Scientist: The binder covers a surface of helices, loops and strands on a YCII-related domain-containing protein from Leptospira.

The target sequence is: MMKKYLFLSVGFEKPTQEIMQAWGKWFSSIKDRLADSGGHFAIGREVTRKGTIQLPLDLNSITGYIIVNAENMDQAEEIARNCPIITSLKIFEIMSAKG

The starting minibinder, 94 residues long, is: GLEELKGKSKEELLEVLEELEEELEEMEAEADEKAAAGKASGADVSEARFRKFLVGMLMQVANVIEYLAKGMEDDSELRRDVADVRDLIEDLKQ

Predicted complex (target, then binder):
């Protein structure tokens, strides 16, 4: 049974022609697994009980997301390993309320 | 990455924005050329996803530069050029 996995990109890389071509290749190779082709984030905020904090732009910033279908975490990790990432990816299983 | 942009001078950041505008104009010219040639692509769903992702990457560069400009004493040129980049991106979304 397929599950959904959230990929969160960490950090920022200025795109070059090579990077952009590698992303196109990767997207094409996983097109049948994409649950959400994702997006890139603008600057965020963090809302707490004490107030709202402007999130900083640094090496630990969450900069984008993609959602893929995979059978398990091992398969999701394999997909992520083929990604033309110059930074890192955090991978989370999205638990379904429907079970 | 981000540290690379943080180390750039105002003049270097303006140059990065100029490069972004050239890339966006080139993408628009290619779209116009395909429309004028009458080439229809029935399998361009994959291309549309990639174009949307690519536009997002370019917008993120502009957003980072805008953030860095807020720390500068004279940021009016950078803010203006970021706005120009955003306008080009909005035109491409149609």
């Amino acid at each position: 049974m397929m599950k959904k996995y959230l990929f969160l990109s960490v950090g920022f890389e200025k795109p070059t022609q090579e990077i952009m071509q590698a992303w196109g290749k990767w997207f094409s190779s996983i097109k049948d697994r994409l649950a959400d082709s994702g997006g890139h984030f603008a600057i965020g905020r963090e809302v707490t009980r004490k107030g709202t904090i402007q999130l900083p732009l640094d090496l630990n910033s969450i900069t984008g997301y993609i959602i893929v279908n995979a059978e398990n975490m091992d398969q999701a990790e394999e997909i992520a390993r083929n990604c033309p990432i110059i930074t890192s990816l955090k991978i989370f299983e999205i638990m379904s309320a429907k079970g | 990455g981000l540290e690379e942009l943080k180390g750039k001078s105002k003049e270097e950041l303006l140059e990065v924005l100029e490069e972004l505008e050239e890339e966006l104009e080139e993408m628009e010219a290619e779209a116009d050329e395909k429309a004028a040639a009458g080439k229809a692509s029935g399998a361009d769903v994959s291309e549309a996803r990639f174009r949307k992702f690519l536009v997002g990457m370019l917008m993120q560069v502009a957003n980072v530069i805008e953030y860095l400009a807020k720390g500068m004493e004279d940021d009016s040129e950078l803010r203006r050029d970021v706005a120009d980049v955003r306008d080009l991106i909005e035109d491409l979304k149609q």

How are its variants judged?

Colleague: Each is compared with the incumbent, the best design so far. Structures and binding outcomes alike are computed, not measured.

Scientist: What happens with methionine in place of the binder's Glu3 and histidine in place of Met57?

Colleague: That variant is predicted to bind more weakly. Glu3, in a loop, touches target Leu59, while Met57, on helix 2, lies against target Pro15, Trp23 and His40. Polar histidine may suit those rings poorly, but the variant cannot be placed reliably.

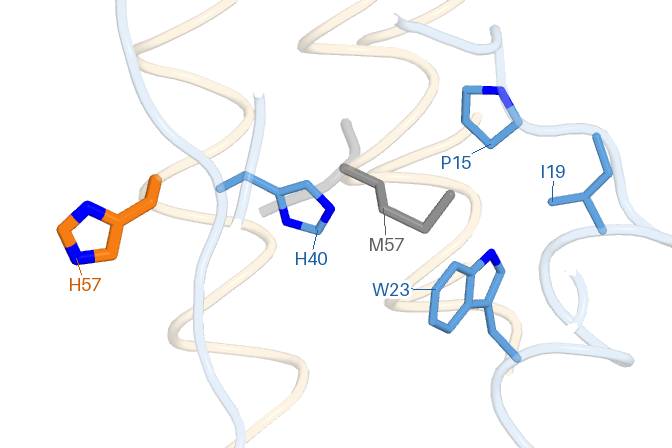
Histidine in place of Met57, overlaid on the earlier pose, with the old side chain gray, the new orange, and target Pro15, Trp23 and His40 blue. Dashes in these pictures mark polar contacts in a single prediction; the text counts only contacts that most of the models share.

Scientist: And aspartate in place of Glu3, with isoleucine in place of Gln60?

Colleague: Predicted binding weakens. Gln60 contacts target Phe12 and His40 and hydrogen-bonds to the target backbone at Phe41 and Thr63. Isoleucine's side chain cannot make those bonds, a plausible cost, though the new pose is uncertain.

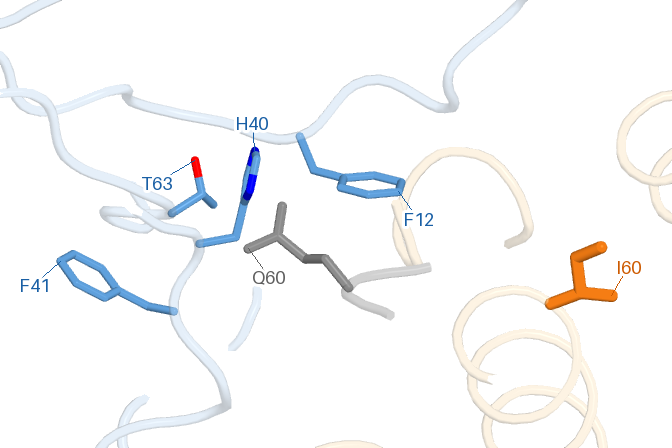
Isoleucine in place of Gln60, overlaid on the earlier pose, with target Phe41 and Thr63.

Scientist: What about tryptophan in place of Phe53 and arginine in place of Gly56?

Colleague: They are predicted to destabilize the complex. Phe53 nestles among target Trp23, Phe27 and His40, and Gly56 grazes that histidine. Larger side chains might crowd this aromatic patch, but no dependable pose confirms it.

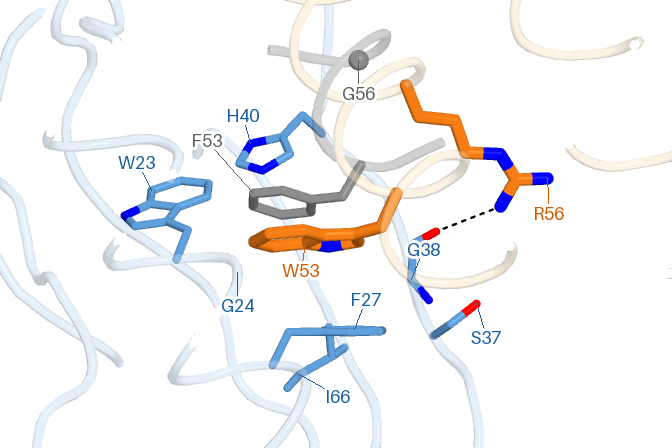
Tryptophan in place of Phe53 and arginine in place of Gly56, with target Trp23, Phe27 and His40.

Scientist: Lysine in place of Gly1, with tyrosine in place of Phe53?

Colleague: Weaker binding is predicted. Gly1 only brushes target Phe12, Glu13 and Lys14. The new contacts are unresolved, so either the added charge or burial of tyrosine's hydroxyl could be responsible.

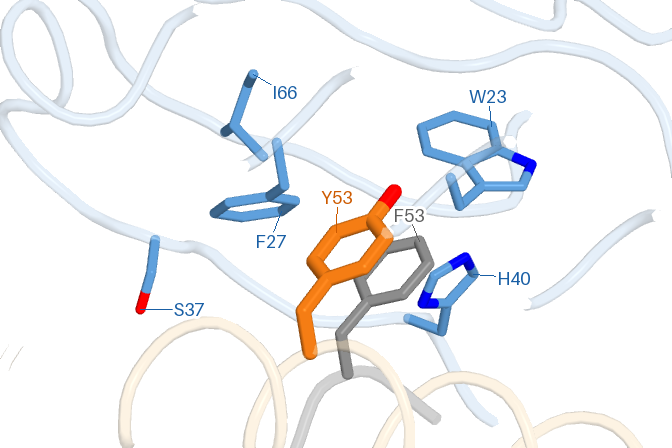
Tyrosine in place of Phe53, with target Trp23, Phe27 and His40.

Scientist: Glutamine in place of Phe53, with threonine in place of Gln60?

Colleague: This pair is predicted to bind more weakly. Its placement is unclear, but glutamine lacks the aromatic ring, and threonine may be too short to reach the target backbone.

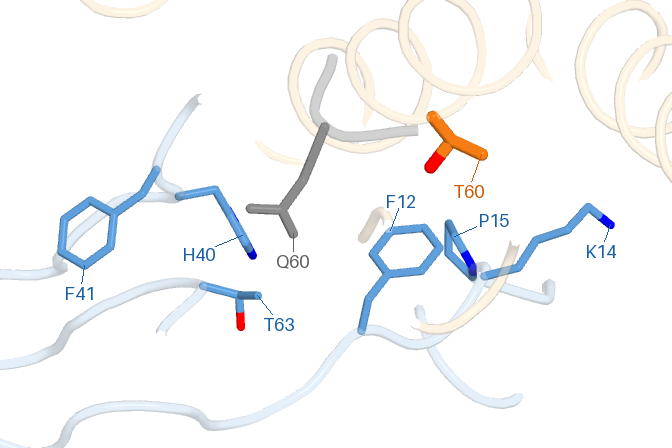
Threonine in place of Gln60, overlaid on the earlier pose, with target Phe41 and Thr63.

Scientist: How about valine in place of Leu5 and tyrosine in place of Phe53?

Colleague: The complex is predicted to be less stable. Leu5, in the loop, rests on target Phe12, which shorter valine might miss. No trustworthy pose emerges, and tyrosine again comes with another change, so its own effect is unknown.

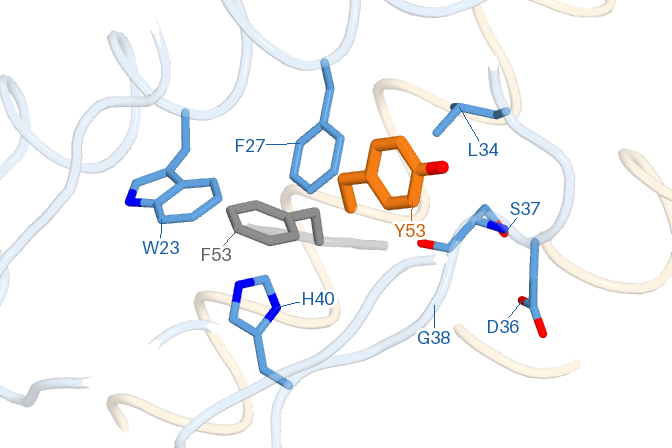
Tyrosine in place of Phe53, with target Trp23, Phe27 and His40.

Scientist: Arginine in place of Leu5, with alanine in place of Phe53?

Colleague: Binding is expected to weaken. Arginine puts charge where leucine meets target Phe12, and alanine probably leaves the aromatic patch unfilled, although the geometry is unsettled.

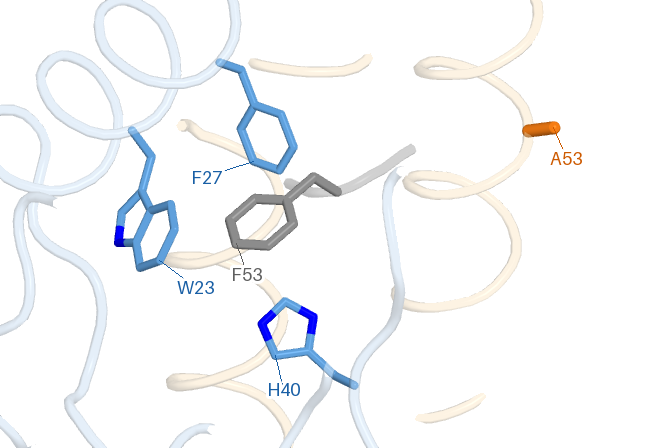
Alanine in place of Phe53, overlaid on the earlier pose, with target Trp23, Phe27 and His40.

Scientist: Glutamate in place of Leu2, with lysine in place of Phe50?

Colleague: This variant is predicted to bind far more tightly and becomes the incumbent. Leu2 touches target Leu57 and Asp58, whereas glutamate finds no lasting partner. On helix 2, Phe50 meets target Trp23 and Gly24, while lysine meets Gly24 and Phe27, perhaps through its hydrocarbon stem. Binder Leu54 gains target Gly24, and binder Leu88, on helix 3, gains target Pro15 and Gln17. The helices may settle better, but neither change can take the credit alone.

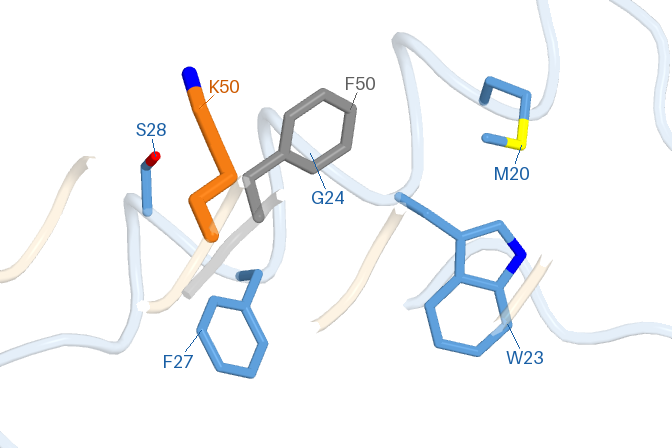
Lysine in place of Phe50, with target Trp23, Gly24 and Phe27.

Scientist: What about alanine in place of Leu54 and leucine in place of Asp91?

Colleague: Much weaker binding is predicted. Leu54 covers target Met20, Trp23 and Gly24, but alanine scarcely reaches Met20, probably leaving a gap. Position 91 touches target Gln17 either way. Binder Lys50 also loses target Phe27, and binder Gln60 loses target Phe12.

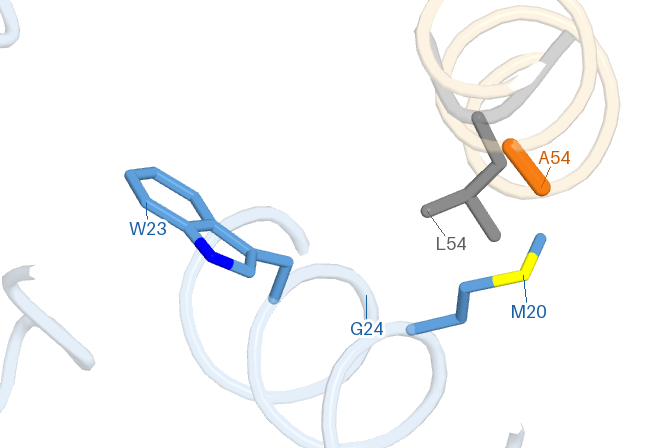
Alanine in place of Leu54, with target Met20, Trp23 and Gly24.

Scientist: Methionine in place of Arg51, with phenylalanine in place of Val61?

Colleague: These changes are predicted to stabilize the complex, and both carry forward. Position 51 has no persistent target contact before or after. Val61 touches target Phe12 and Pro15, while phenylalanine lies against Lys14 and Pro15, whose hydrocarbon surfaces may suit a flat ring, though its effect is not isolated. Binder Leu58 gains target Pro15, and binder Asn63 meets target Ala42 and hydrogen-bonds to the backbone of Ile43. Binder Lys50 loses target Phe27.

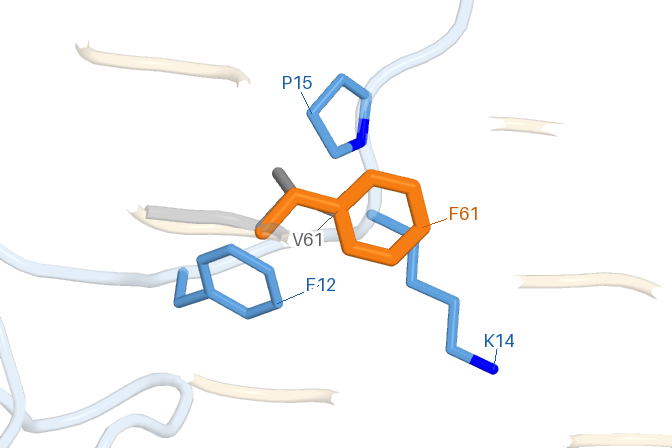
Phenylalanine in place of Val61, with target Phe12, Lys14 and Pro15.

Scientist: Aspartate in place of Gly56, with leucine in place of Asp81?

Colleague: Predicted binding is weaker than the new incumbent's. Position 56 still only skims target His40. On helix 3, leucine gives up Asp81's salt bridge to target Lys14, and binder Glu77 loses its bridge too. Binder Asp84 pairs with that lysine instead and Lys50 regains target Phe27, apparently without compensating.

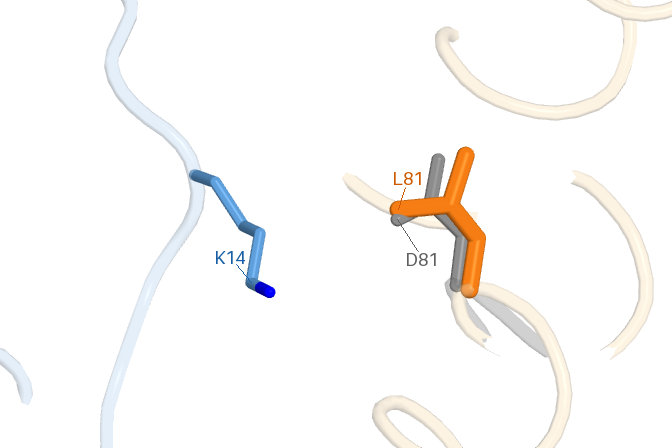
Leucine in place of Asp81, with target Lys14.

Scientist: And asparagine in place of Glu77, with tyrosine in place of Leu88?

Colleague: They are predicted to destabilize the complex greatly. Neutral asparagine drops the bridge to target Lys14. Tyrosine keeps Leu88's contacts with target Pro15, Thr16 and Met20 and hydrogen-bonds to Pro15's backbone, but loses Gln17. Binder Phe53 loses its backbone hydrogen bond to target His40, and binder Leu58 leaves Pro15. These losses seem to outweigh new links from binder Asp84 and Asp91 to target Lys14 and Gln17, respectively.

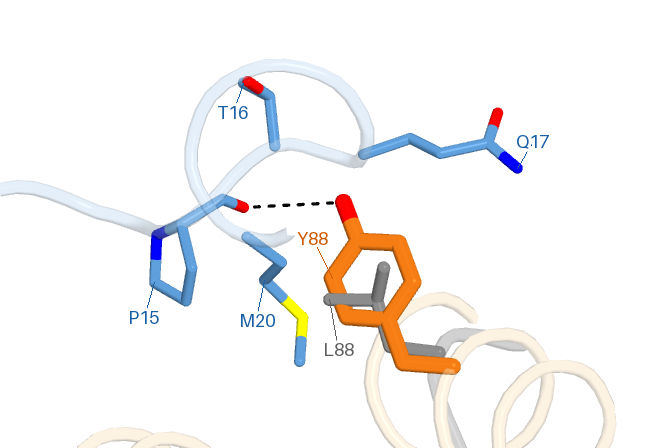
Tyrosine in place of Leu88, with target Pro15, Thr16, Gln17 and Met20.

Scientist: Aspartate in place of Glu77, with glutamate in place of Leu88?

Colleague: The variant is predicted to bind far more weakly. Aspartate keeps the bridge to target Lys14, but glutamate holds none of leucine's contacts, suggesting that charge suits position 88 poorly. Binder Met57 and Leu58 leave target Pro15, and binder Phe53's backbone bond disappears.

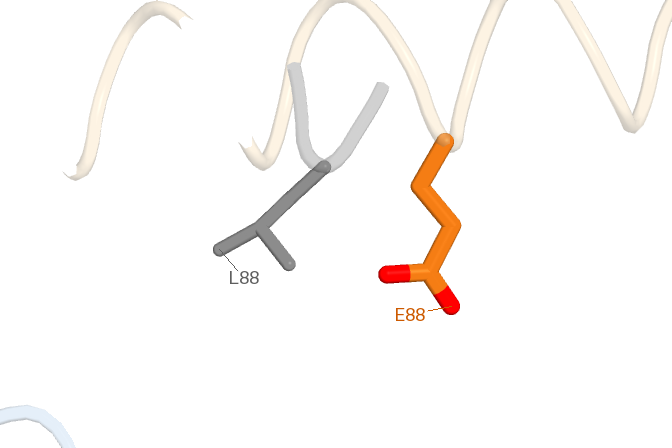
Glutamate in place of Leu88, with the old binder overlaid on the new pose and no target residue close enough to draw.

Scientist: Lysine in place of Leu54, with leucine in place of Phe61?

Colleague: Predicted binding falls sharply. Lysine still touches target Met20, and leucine target Lys14 and Pro15, so direct contacts explain little. A shifted helix may matter, since binder Ser46 loses target Lys31, binder Met57 loses Pro15, and Phe53's backbone bond goes, although binder Asp84 gains a bridge to Lys14.

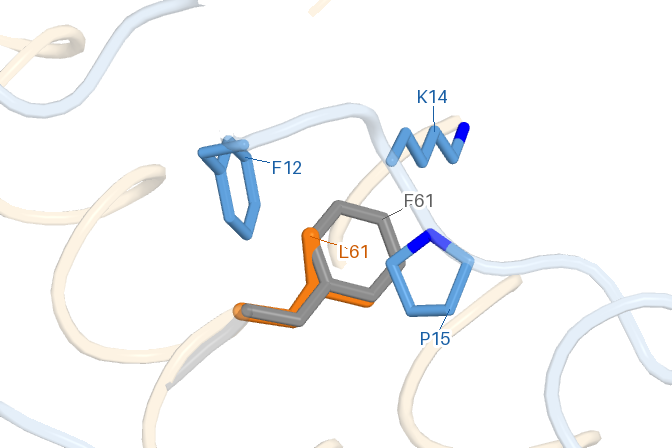
Leucine in place of Phe61, with target Phe12, Lys14 and Pro15.

Scientist: How about isoleucine in place of Phe61 and glutamate in place of Leu88?

Colleague: A much less stable complex is predicted. Both original residues lean on target Pro15, so the changes may uncover it, but there is no reliable pose to check.

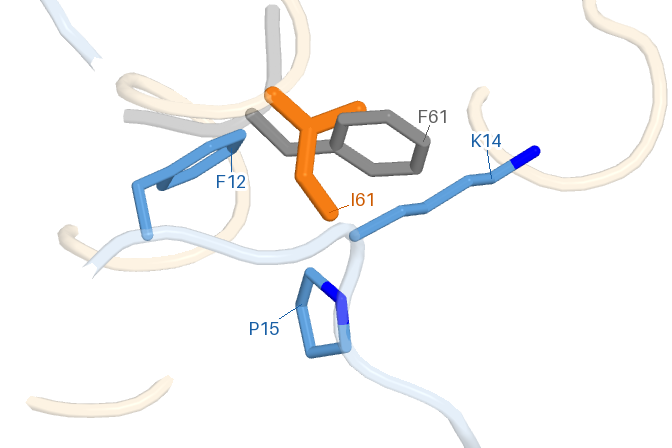
Isoleucine in place of Phe61, with target Phe12, Lys14 and Pro15.

Scientist: Tyrosine in place of Gln60, with valine in place of Phe61?

Colleague: Binding is expected to be far weaker. Tyrosine touches target Phe12, Leu57 and Thr63 without glutamine's hydrogen bonds, a likely cost, and valine trades target Lys14 for Phe12. Binder Leu54 gains target Trp23, but binder Met57 and Leu58 leave target Pro15, and Phe53's backbone bond breaks.

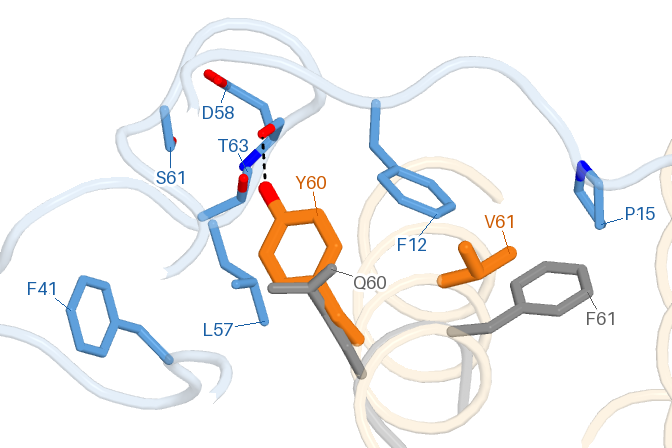
Tyrosine in place of Gln60 and valine in place of Phe61, with target Phe12, Pro15, Leu57 and Thr63.

Scientist: Tyrosine in place of Arg49, with isoleucine in place of Phe61?

Colleague: This pair is predicted to destabilize the complex strongly. Arg49 grazes target Phe27 and Ser37, while tyrosine rests against Ser37. Isoleucine trades target Lys14 for Phe12. Phe53's backbone bond goes, and binder Leu58 and Asn63 lose target Pro15 and Ala42, respectively, suggesting that helix 2 sits less snugly.

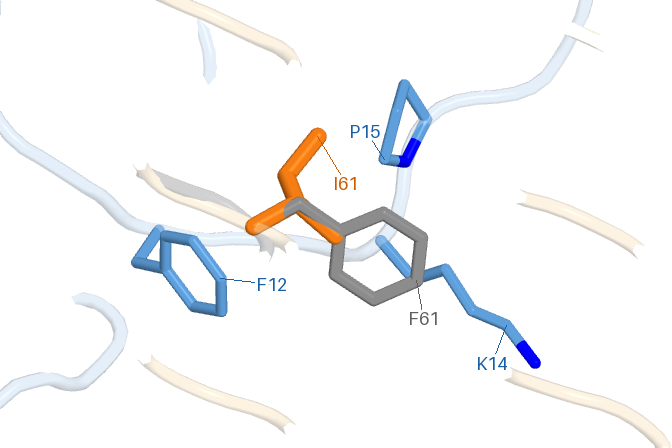
Isoleucine in place of Phe61, with target Phe12, Lys14 and Pro15.

Scientist: Which design is best overall?

Colleague: The incumbent, with glutamate in place of Leu2, lysine in place of Phe50, methionine in place of Arg51 and phenylalanine in place of Val61. It is predicted to bind far more tightly than the start, with a confidently modelled interface.

Its sequence is: GEEELKGKSKEELLEVLEELEEELEEMEAEADEKAAAGKASGADVSEARKMKFLVGMLMQFANVIEYLAKGMEDDSELRRDVADVRDLIEDLKQ

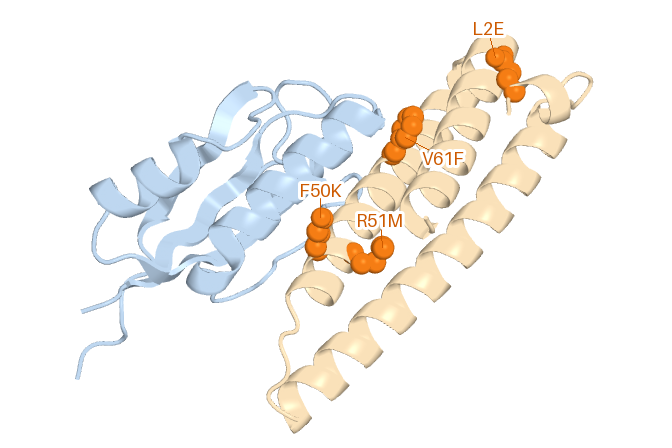
The final complex, with the target pale blue, the binder pale orange and the changed side chains as orange spheres.

Scientist: So what does this target want from a binder?

Colleague: The predictions favor a hydrophobic face with well-placed polar partners, though paired changes make each position's role an inference. On helix 2, that means Phe53 and Met57 against the target's aromatic patch, Leu54 and Leu58 on target Met20, and a phenyl ring at 61 over target Lys14 and Pro15. Lysine is accommodated at binder position 50, and the amides of binder Gln60 and Asn63 bond to the target backbone. On helix 3, they favor leucine at 88 and acidic residues at 77 and 81 facing target Lys14. They disfavor variants that replace Phe53 or Gln60, put histidine at 57, shrink or charge position 54, swap the ring at 61 for an aliphatic side chain, put tyrosine or glutamate at 88, or neutralize those acids.